Side-chain replacements in a nanobody designed against a Spiroplasma Impact domain protein

A lysine projecting from a β-strand, beside a patch of isoleucines and aromatic residues, marked the site studied here. The target was the Impact N-terminal domain-containing protein from Spiroplasma, and the binder was a nanobody (VHH). All structures and outcomes came from computational prediction, and nothing was measured in the laboratory.

Target sequence: MNQLTTSDVISNTLIIKKSKFICFIQKVTSEQAAKDFIATYQANDATHNCYAYIIGKNTDIIRKYDDGEPTNTAGKPIWEVLKANNLTNIVCLVIRYYGGIKLGAGGLIRAYANSVRDCLKLTPLEPYFEEITLEVTCDISKNKTIKDGLFHYFNITSYQTTFNDSLVTFTFNLRRENKTDFINYCEVNKISYTIF

Starting nanobody: EVQLLESGGGEVQPGGSLRLSCAASGFTFSGSSMSWYRQAPGKQREWVSHIFPKGIPTYAESVKGRFTISRDNAKNTLYLQMSSLRAEDTAVYYCARYEMVDKVYSLVWGQGTLVTVKP

Modelled complex:
Amino acid sequence: MNQLTTSDVISNTLIIKKSKFICFIQKVTSEQAAKDFIATYQANDATHNCYAYIIGKNTDIIRKYDDGEPTNTAGKPIWEVLKANNLTNIVCLVIRYYGGIKLGAGGLIRAYANSVRDCLKLTPLEPYFEEITLEVTCDISKNKTIKDGLFHYFNITSYQTTFNDSLVTFTFNLRRENKTDFINYCEVNKISYTIF
Amino acid sequence: EVQLLESGGGEVQPGGSLRLSCAASGFTFSGSSMSWYRQAPGKQREWVSHIFPKGIPTYAESVKGRFTISRDNAKNTLYLQMSSLRAEDTAVYYCARYEMVDKVYSLVWGQGTLVTVKP
């Protein structure tokens, strides 16, 4: 999965056959934030305010909206561009002022899709990985063993350390896809852990 | 009757600044989106900037970072602050508004104001 590299609102304008398409995109991490973005940026004086959003680690929340365009000629094309870029945690609003020249269903699909593509070209994308938070606790004499073994094997390079008597606790993040392998490694090597 | 009257054009040296104004009447200015367009000699008229009723602006890539669109709804006036002007910015600048006629938006233009950036 990919995400936007910035939380800034990005926009682009496309003019086709007298119609103006104004695209806004933003990184959002909740459905409420996507709804708030749409409410803020929609234009009451426009012909159509069409949108799509994808939220969540498993893309569990998806919304597509045509706002009076023919069915599946706006919201679906917007969503398909987001999906083709493997994006999540994104809201995309495309505002149209209709200029009197019909584009046809195929023309609308292409116009909405191109409006989103042009907007996405203005910003880099980065990988998005679902992470889980873990704690590993061991005797302080095992400090190097944990770092040289467990952390090296899972490429863990960022962690917090706390001490309590003869125990050390490491707190760090791990990609969820590595959870099963991590549990197996800890079980085999007798390493105490907690998953949050 | 809808009227759009641009002003503030003139001659300026490269790197200079100008502020264009558009006095609007004959419609509900505060509820309308407004745009600036420009037409260079021998060229087609091109979109420059757009501002929504709520004051959210958008810009053509060629002017982003150099031009600022704004509106004063109390004075029914649209503005374009232009800075870091280049020879390529020489054009007649038009204030424009979308008007609904028979469920179709069309553009209503002002008379234009000439901006000349001396080489």

Residues were numbered sequentially along each chain, not by an antibody scheme. In the starting model the lysine, target K20, was hydrogen-bonded to binder S35, H50 and Y98. CDR2 covered the patch around target I22 and F24, CDR1 met target D45, and CDR3 lay along target residues 97 to 100. Each mutant was made from, and compared with, the best design so far, called the template.

(1) The CDR3 replacement E99→N came out ahead in the prediction. Neither side chain kept a steady contact with the target, and binder Y105 stopped resting against target D45, so the contacts did not explain the gain. N99 was carried forward.

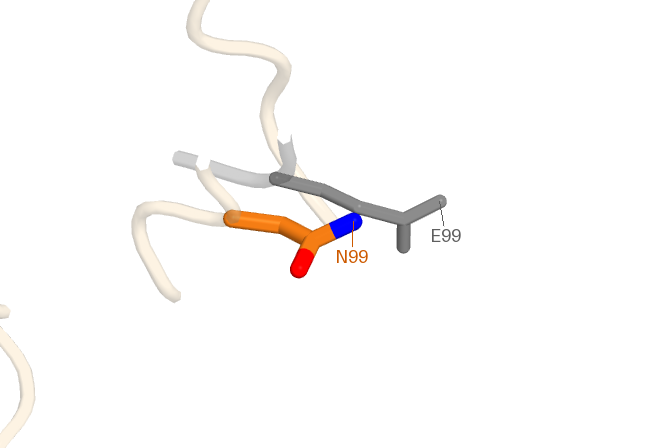
Binder E99→N, with the old side chain in gray and the new one in orange; target residues, blue in the close-ups, were too distant to be drawn here. Throughout, dashed lines are the polar contacts of just the one model drawn; the discussion ignores those that don't recur across predictions.

(2) Y105→E, in CDR3, was predicted to impair binding severely. The tyrosine had lain against target Y97, Y98 and G99, hydrogen-bonded to the backbone of target K18, and paired its main chain with that of target Y98. The mutant could not be placed reliably on the target. A charged, flexible side chain was probably a poor substitute for a ring on this aromatic surface.

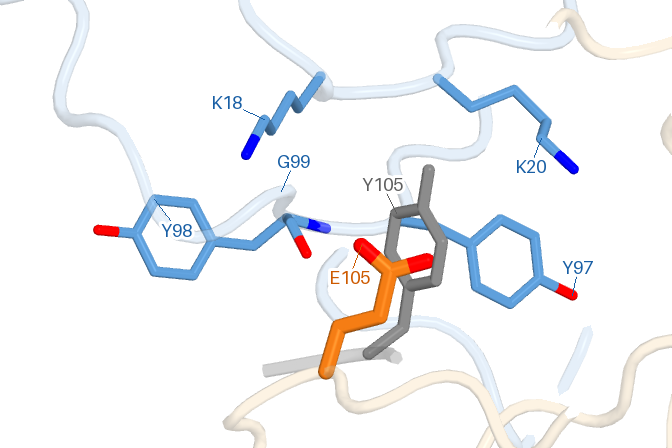
Binder Y105→E with target K18, K20, Y97, Y98 and G99.

(3) With S33→R in CDR1, predicted binding was far weaker. The serine had formed hydrogen bonds to target D45 and Y97, and its backbone also bonded to D45. Although arginine can pair with aspartate, no dependable complex emerged, which suggested that there was too little room for so long a side chain.

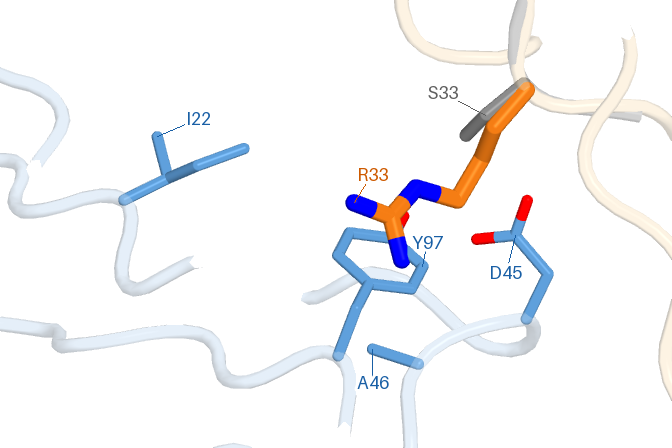
Binder S33→R, laid onto the template's pose, with target I22, D45, A46 and Y97.

(4) The binder's Y98→W mutant, in CDR3, ranked far lower. The tyrosine had hydrogen-bonded to target K20 and leaned on both that lysine and target Y97, whereas the mutant's position on the target was uncertain. Tryptophan is bulkier and has no side-chain oxygen to accept a hydrogen bond from lysine, and either difference may have mattered.

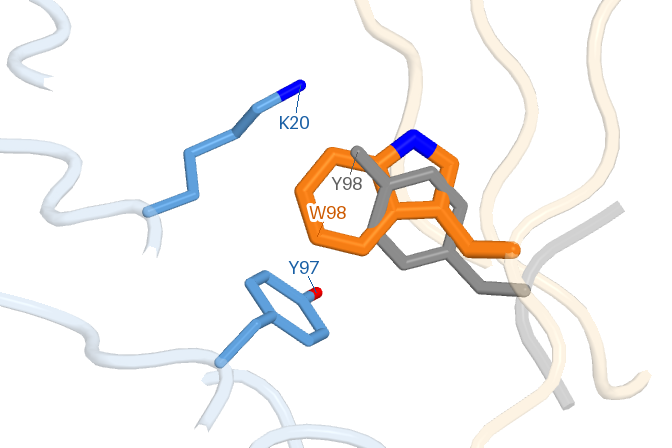
Binder Y98→W with target K20 and Y97.

(5) S33→Y, in CDR1, came out far behind, and the prediction settled on no trustworthy arrangement of the two proteins. Tyrosine retains a hydroxyl but carries it at the end of a large ring, probably too far out to reproduce the serine's bonds to target D45 and Y97.

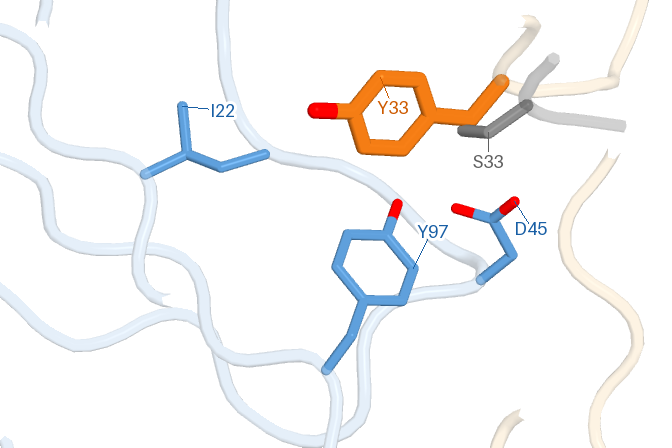
Binder S33→Y with target I22, D45 and Y97.

(6) The CDR3 replacement M100→V was predicted to diminish binding. Methionine had reached target T47, while the shorter valine only grazed target D45. Lost reach was one possible cause, and an effect of the β-branched side chain on the loop's shape was another.

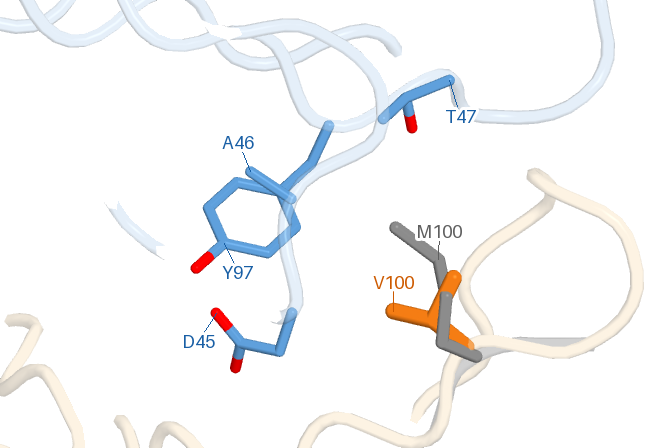
Binder M100→V with target D45, A46, T47 and Y97.

(7) Predicted binding was much weaker after S33→E in CDR1. The serine's hydrogen bonds to target D45 and Y97 gave way to a model with no reliable binding mode. Repulsion from D45 may have contributed, but positive, aromatic and negative replacements had all fared badly here, pointing to size as their shared problem.

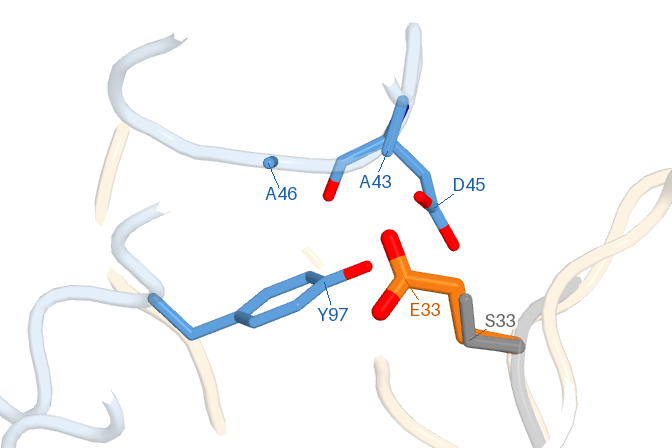
Binder S33→E, superimposed on the template's pose, with target A43, D45, A46 and Y97.

(8) Y98→E, in the binder's CDR3, was predicted to boost binding greatly. The tyrosine's hydrogen bond to target K20 and its ring contacts were exchanged for a salt bridge with that lysine. Relative to the template, binder H50 also gained a hydrogen bond to target K20, and binder K54 gained one to the backbone of target Q42. Giving the lysine an opposite charge was the likeliest source of the improvement. This mutant, carrying E98 and N99, became the template.

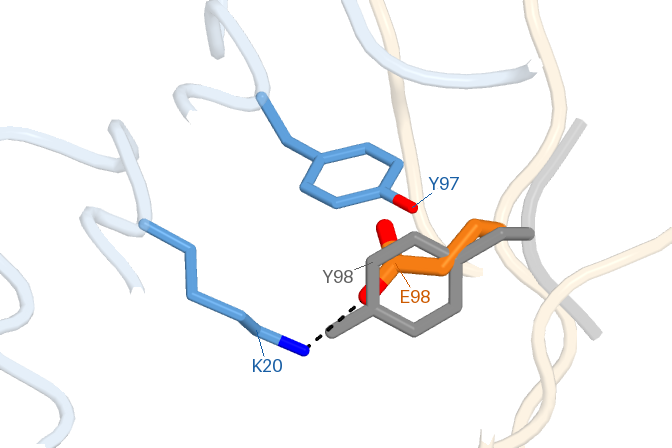
Binder Y98→E with target K20 and Y97.

(9) The CDR3 mutant V104→Q ranked lower. Valine had sat against target Y98, and glutamine instead touched target G100. A compact nonpolar side chain appeared to suit this tyrosine- and glycine-containing loop better than a longer polar one.

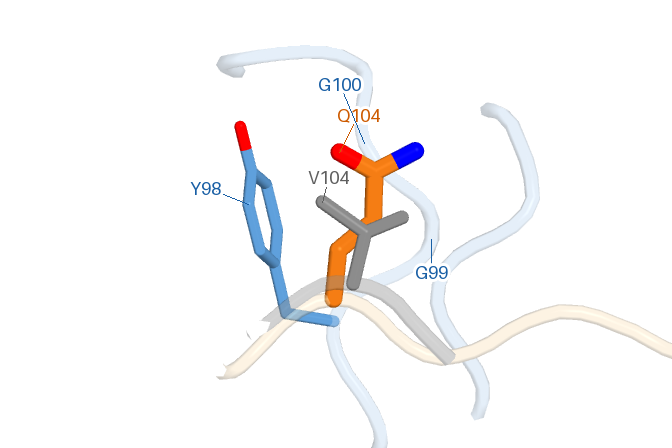
Binder V104→Q with target Y98, G99 and G100.

(10) I56→M, in CDR2, came out far behind in the prediction. Isoleucine had contacted the aromatic target residues F24 and Y41, of which methionine kept only Y41. Nearby, binder K54 lost its hydrogen bonds to the backbone of target T40 and Q42. The stiffer, branched isoleucine may have both filled the patch and steadied the surrounding loop.

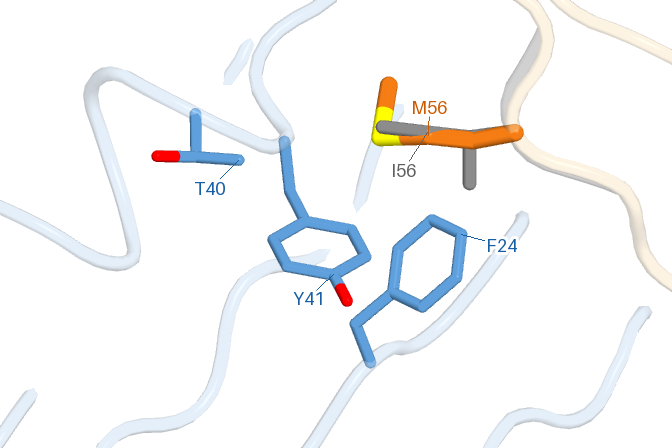
Binder I56→M with target F24, T40 and Y41.

(11) The CDR2 replacement T58→S was predicted to impair binding sharply. Threonine had hydrogen-bonded to target S11 and rested on target I22. Serine bonded to target T13 instead and gave up the I22 contact, while binder K54 lost its bond to the backbone of target Q42. Threonine's extra methyl group therefore seemed important for seating CDR2 on the hydrophobic face of the strands.

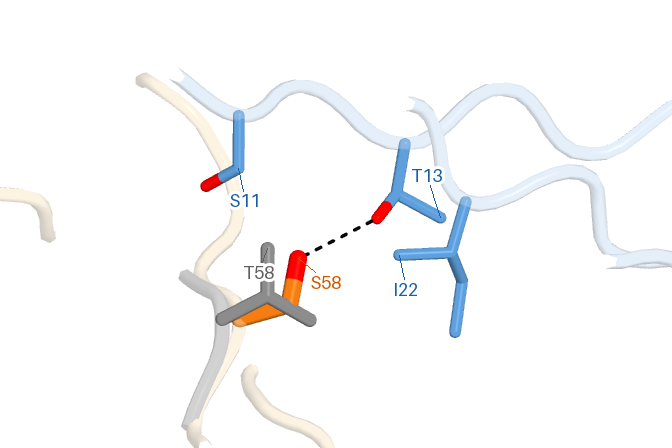
Binder T58→S with target S11, T13 and I22.

(12) With M100→P in CDR3, predicted binding was stronger. In this template the methionine no longer touched the target consistently, and neither did the proline, but binder E98 gained a contact with target Y97. Proline restricts the backbone and may have helped indirectly by holding CDR3 in a favorable shape. If so, loop shape would also account for the valine result better than side-chain length would. P100 joined E98 and N99 in the template.

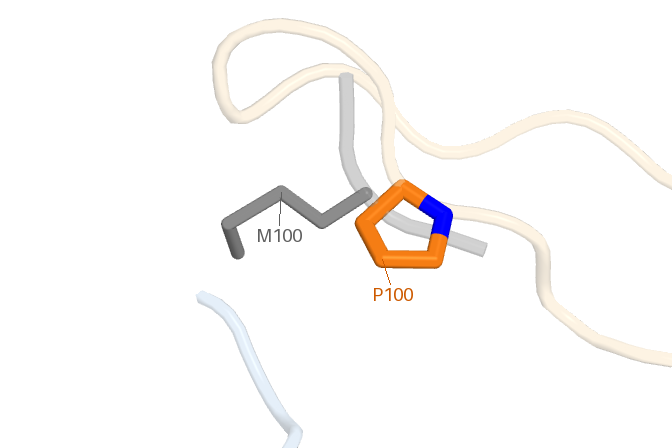
Binder M100→P, with no target residue near enough to be drawn.

(13) G31→S, in CDR1, left predicted binding essentially unchanged. Glycine and serine each only brushed target D45, consistent with a peripheral position where a small side chain made little difference. The template kept G31.

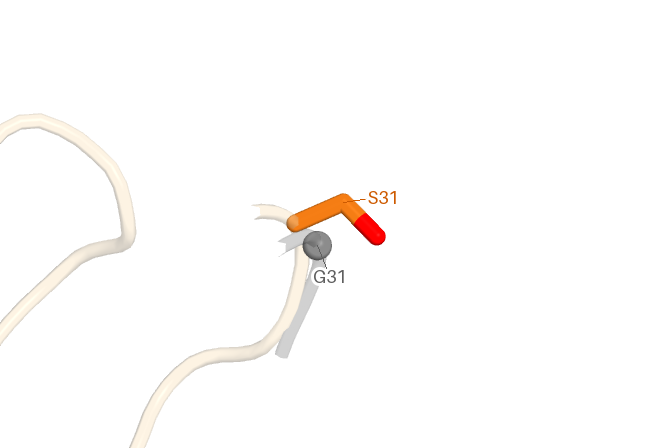
Binder G31→S, with no target residue within drawing range.

(14) The CDR3 mutant E98→F ranked far lower. Glutamate had formed the salt bridge with target K20 and touched target Y97, whereas the phenylalanine mutant found no convincing position on the target. Like tryptophan, phenylalanine offers the lysine no side-chain oxygen. The series suggested that this position favored a carboxylate, tolerated a hydroxyl and was poorly served by a ring with neither.

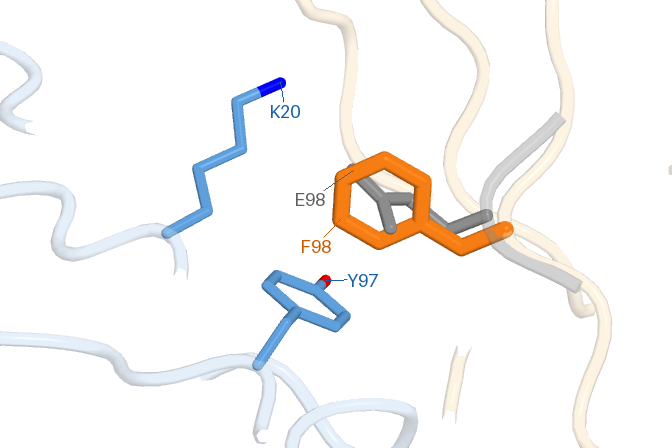
Binder E98→F with target K20 and Y97.

(15) Y105→W, in CDR3, was predicted to diminish binding. Tryptophan preserved the contact with target Y97 and the main-chain pairing with target Y98, against which it also lay, but lost the tyrosine's hydrogen bond to the backbone of target D45. Binder Y37 gained a hydrogen bond to target K20. However, binder K54, E98 and V104 lost their contacts with target Q42, Y97 and Y98, respectively. The larger ring apparently maintained the binding mode, as glutamate had not, while disturbing the fit around it. Y105 was retained.

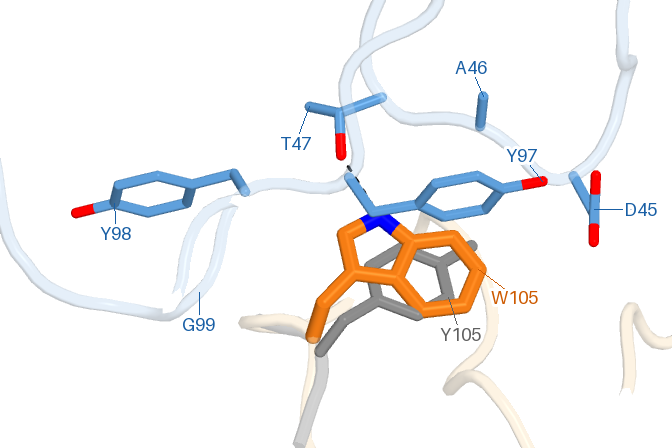
Binder Y105→W with target D45, A46, T47, Y97, Y98 and G99.

The best design overall was mutant 12, which combined Y98→E, E99→N and M100→P. It ranked far higher than the starting nanobody, and its interface was predicted with confidence.

Final nanobody: EVQLLESGGGEVQPGGSLRLSCAASGFTFSGSSMSWYRQAPGKQREWVSHIFPKGIPTYAESVKGRFTISRDNAKNTLYLQMSSLRAEDTAVYYCARENPVDKVYSLVWGQGTLVTVKP

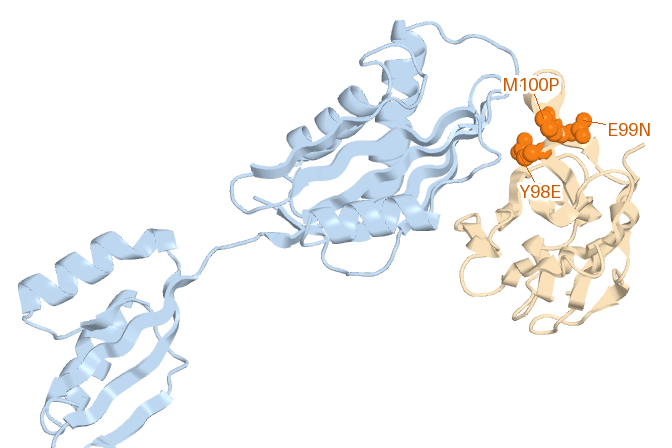
The final complex, with the target in pale blue, the binder in pale orange and the side chains that differ from the start as orange spheres.

Taken together, the predictions favored a binder that met target K20 with a carboxylate at position 98, supported by hydrogen bonds from binder S35 and H50. They favored a small serine at binder position 33, against target D45 and Y97, and a tyrosine at 105, whose ring lay on target Y97 while its main chain paired with target Y98. On the hydrophobic surface around target I22, F24 and Y41, the β-branched binder residues I56 and T58 were preferred even over close chemical relatives. Valine was preferred to glutamine at binder position 104. Binder W47, F52 and K54 also carried the modelled interface, although they, like S35 and H50, were never replaced. Asparagine at 99 and proline at 100 helped without steady target contacts, possibly through loop shape. The changes to avoid, according to the predictions, were larger side chains at 33, rings without an oxygen at 98, and an acid or a larger ring at 105, along with loss of branching at 56 or 58.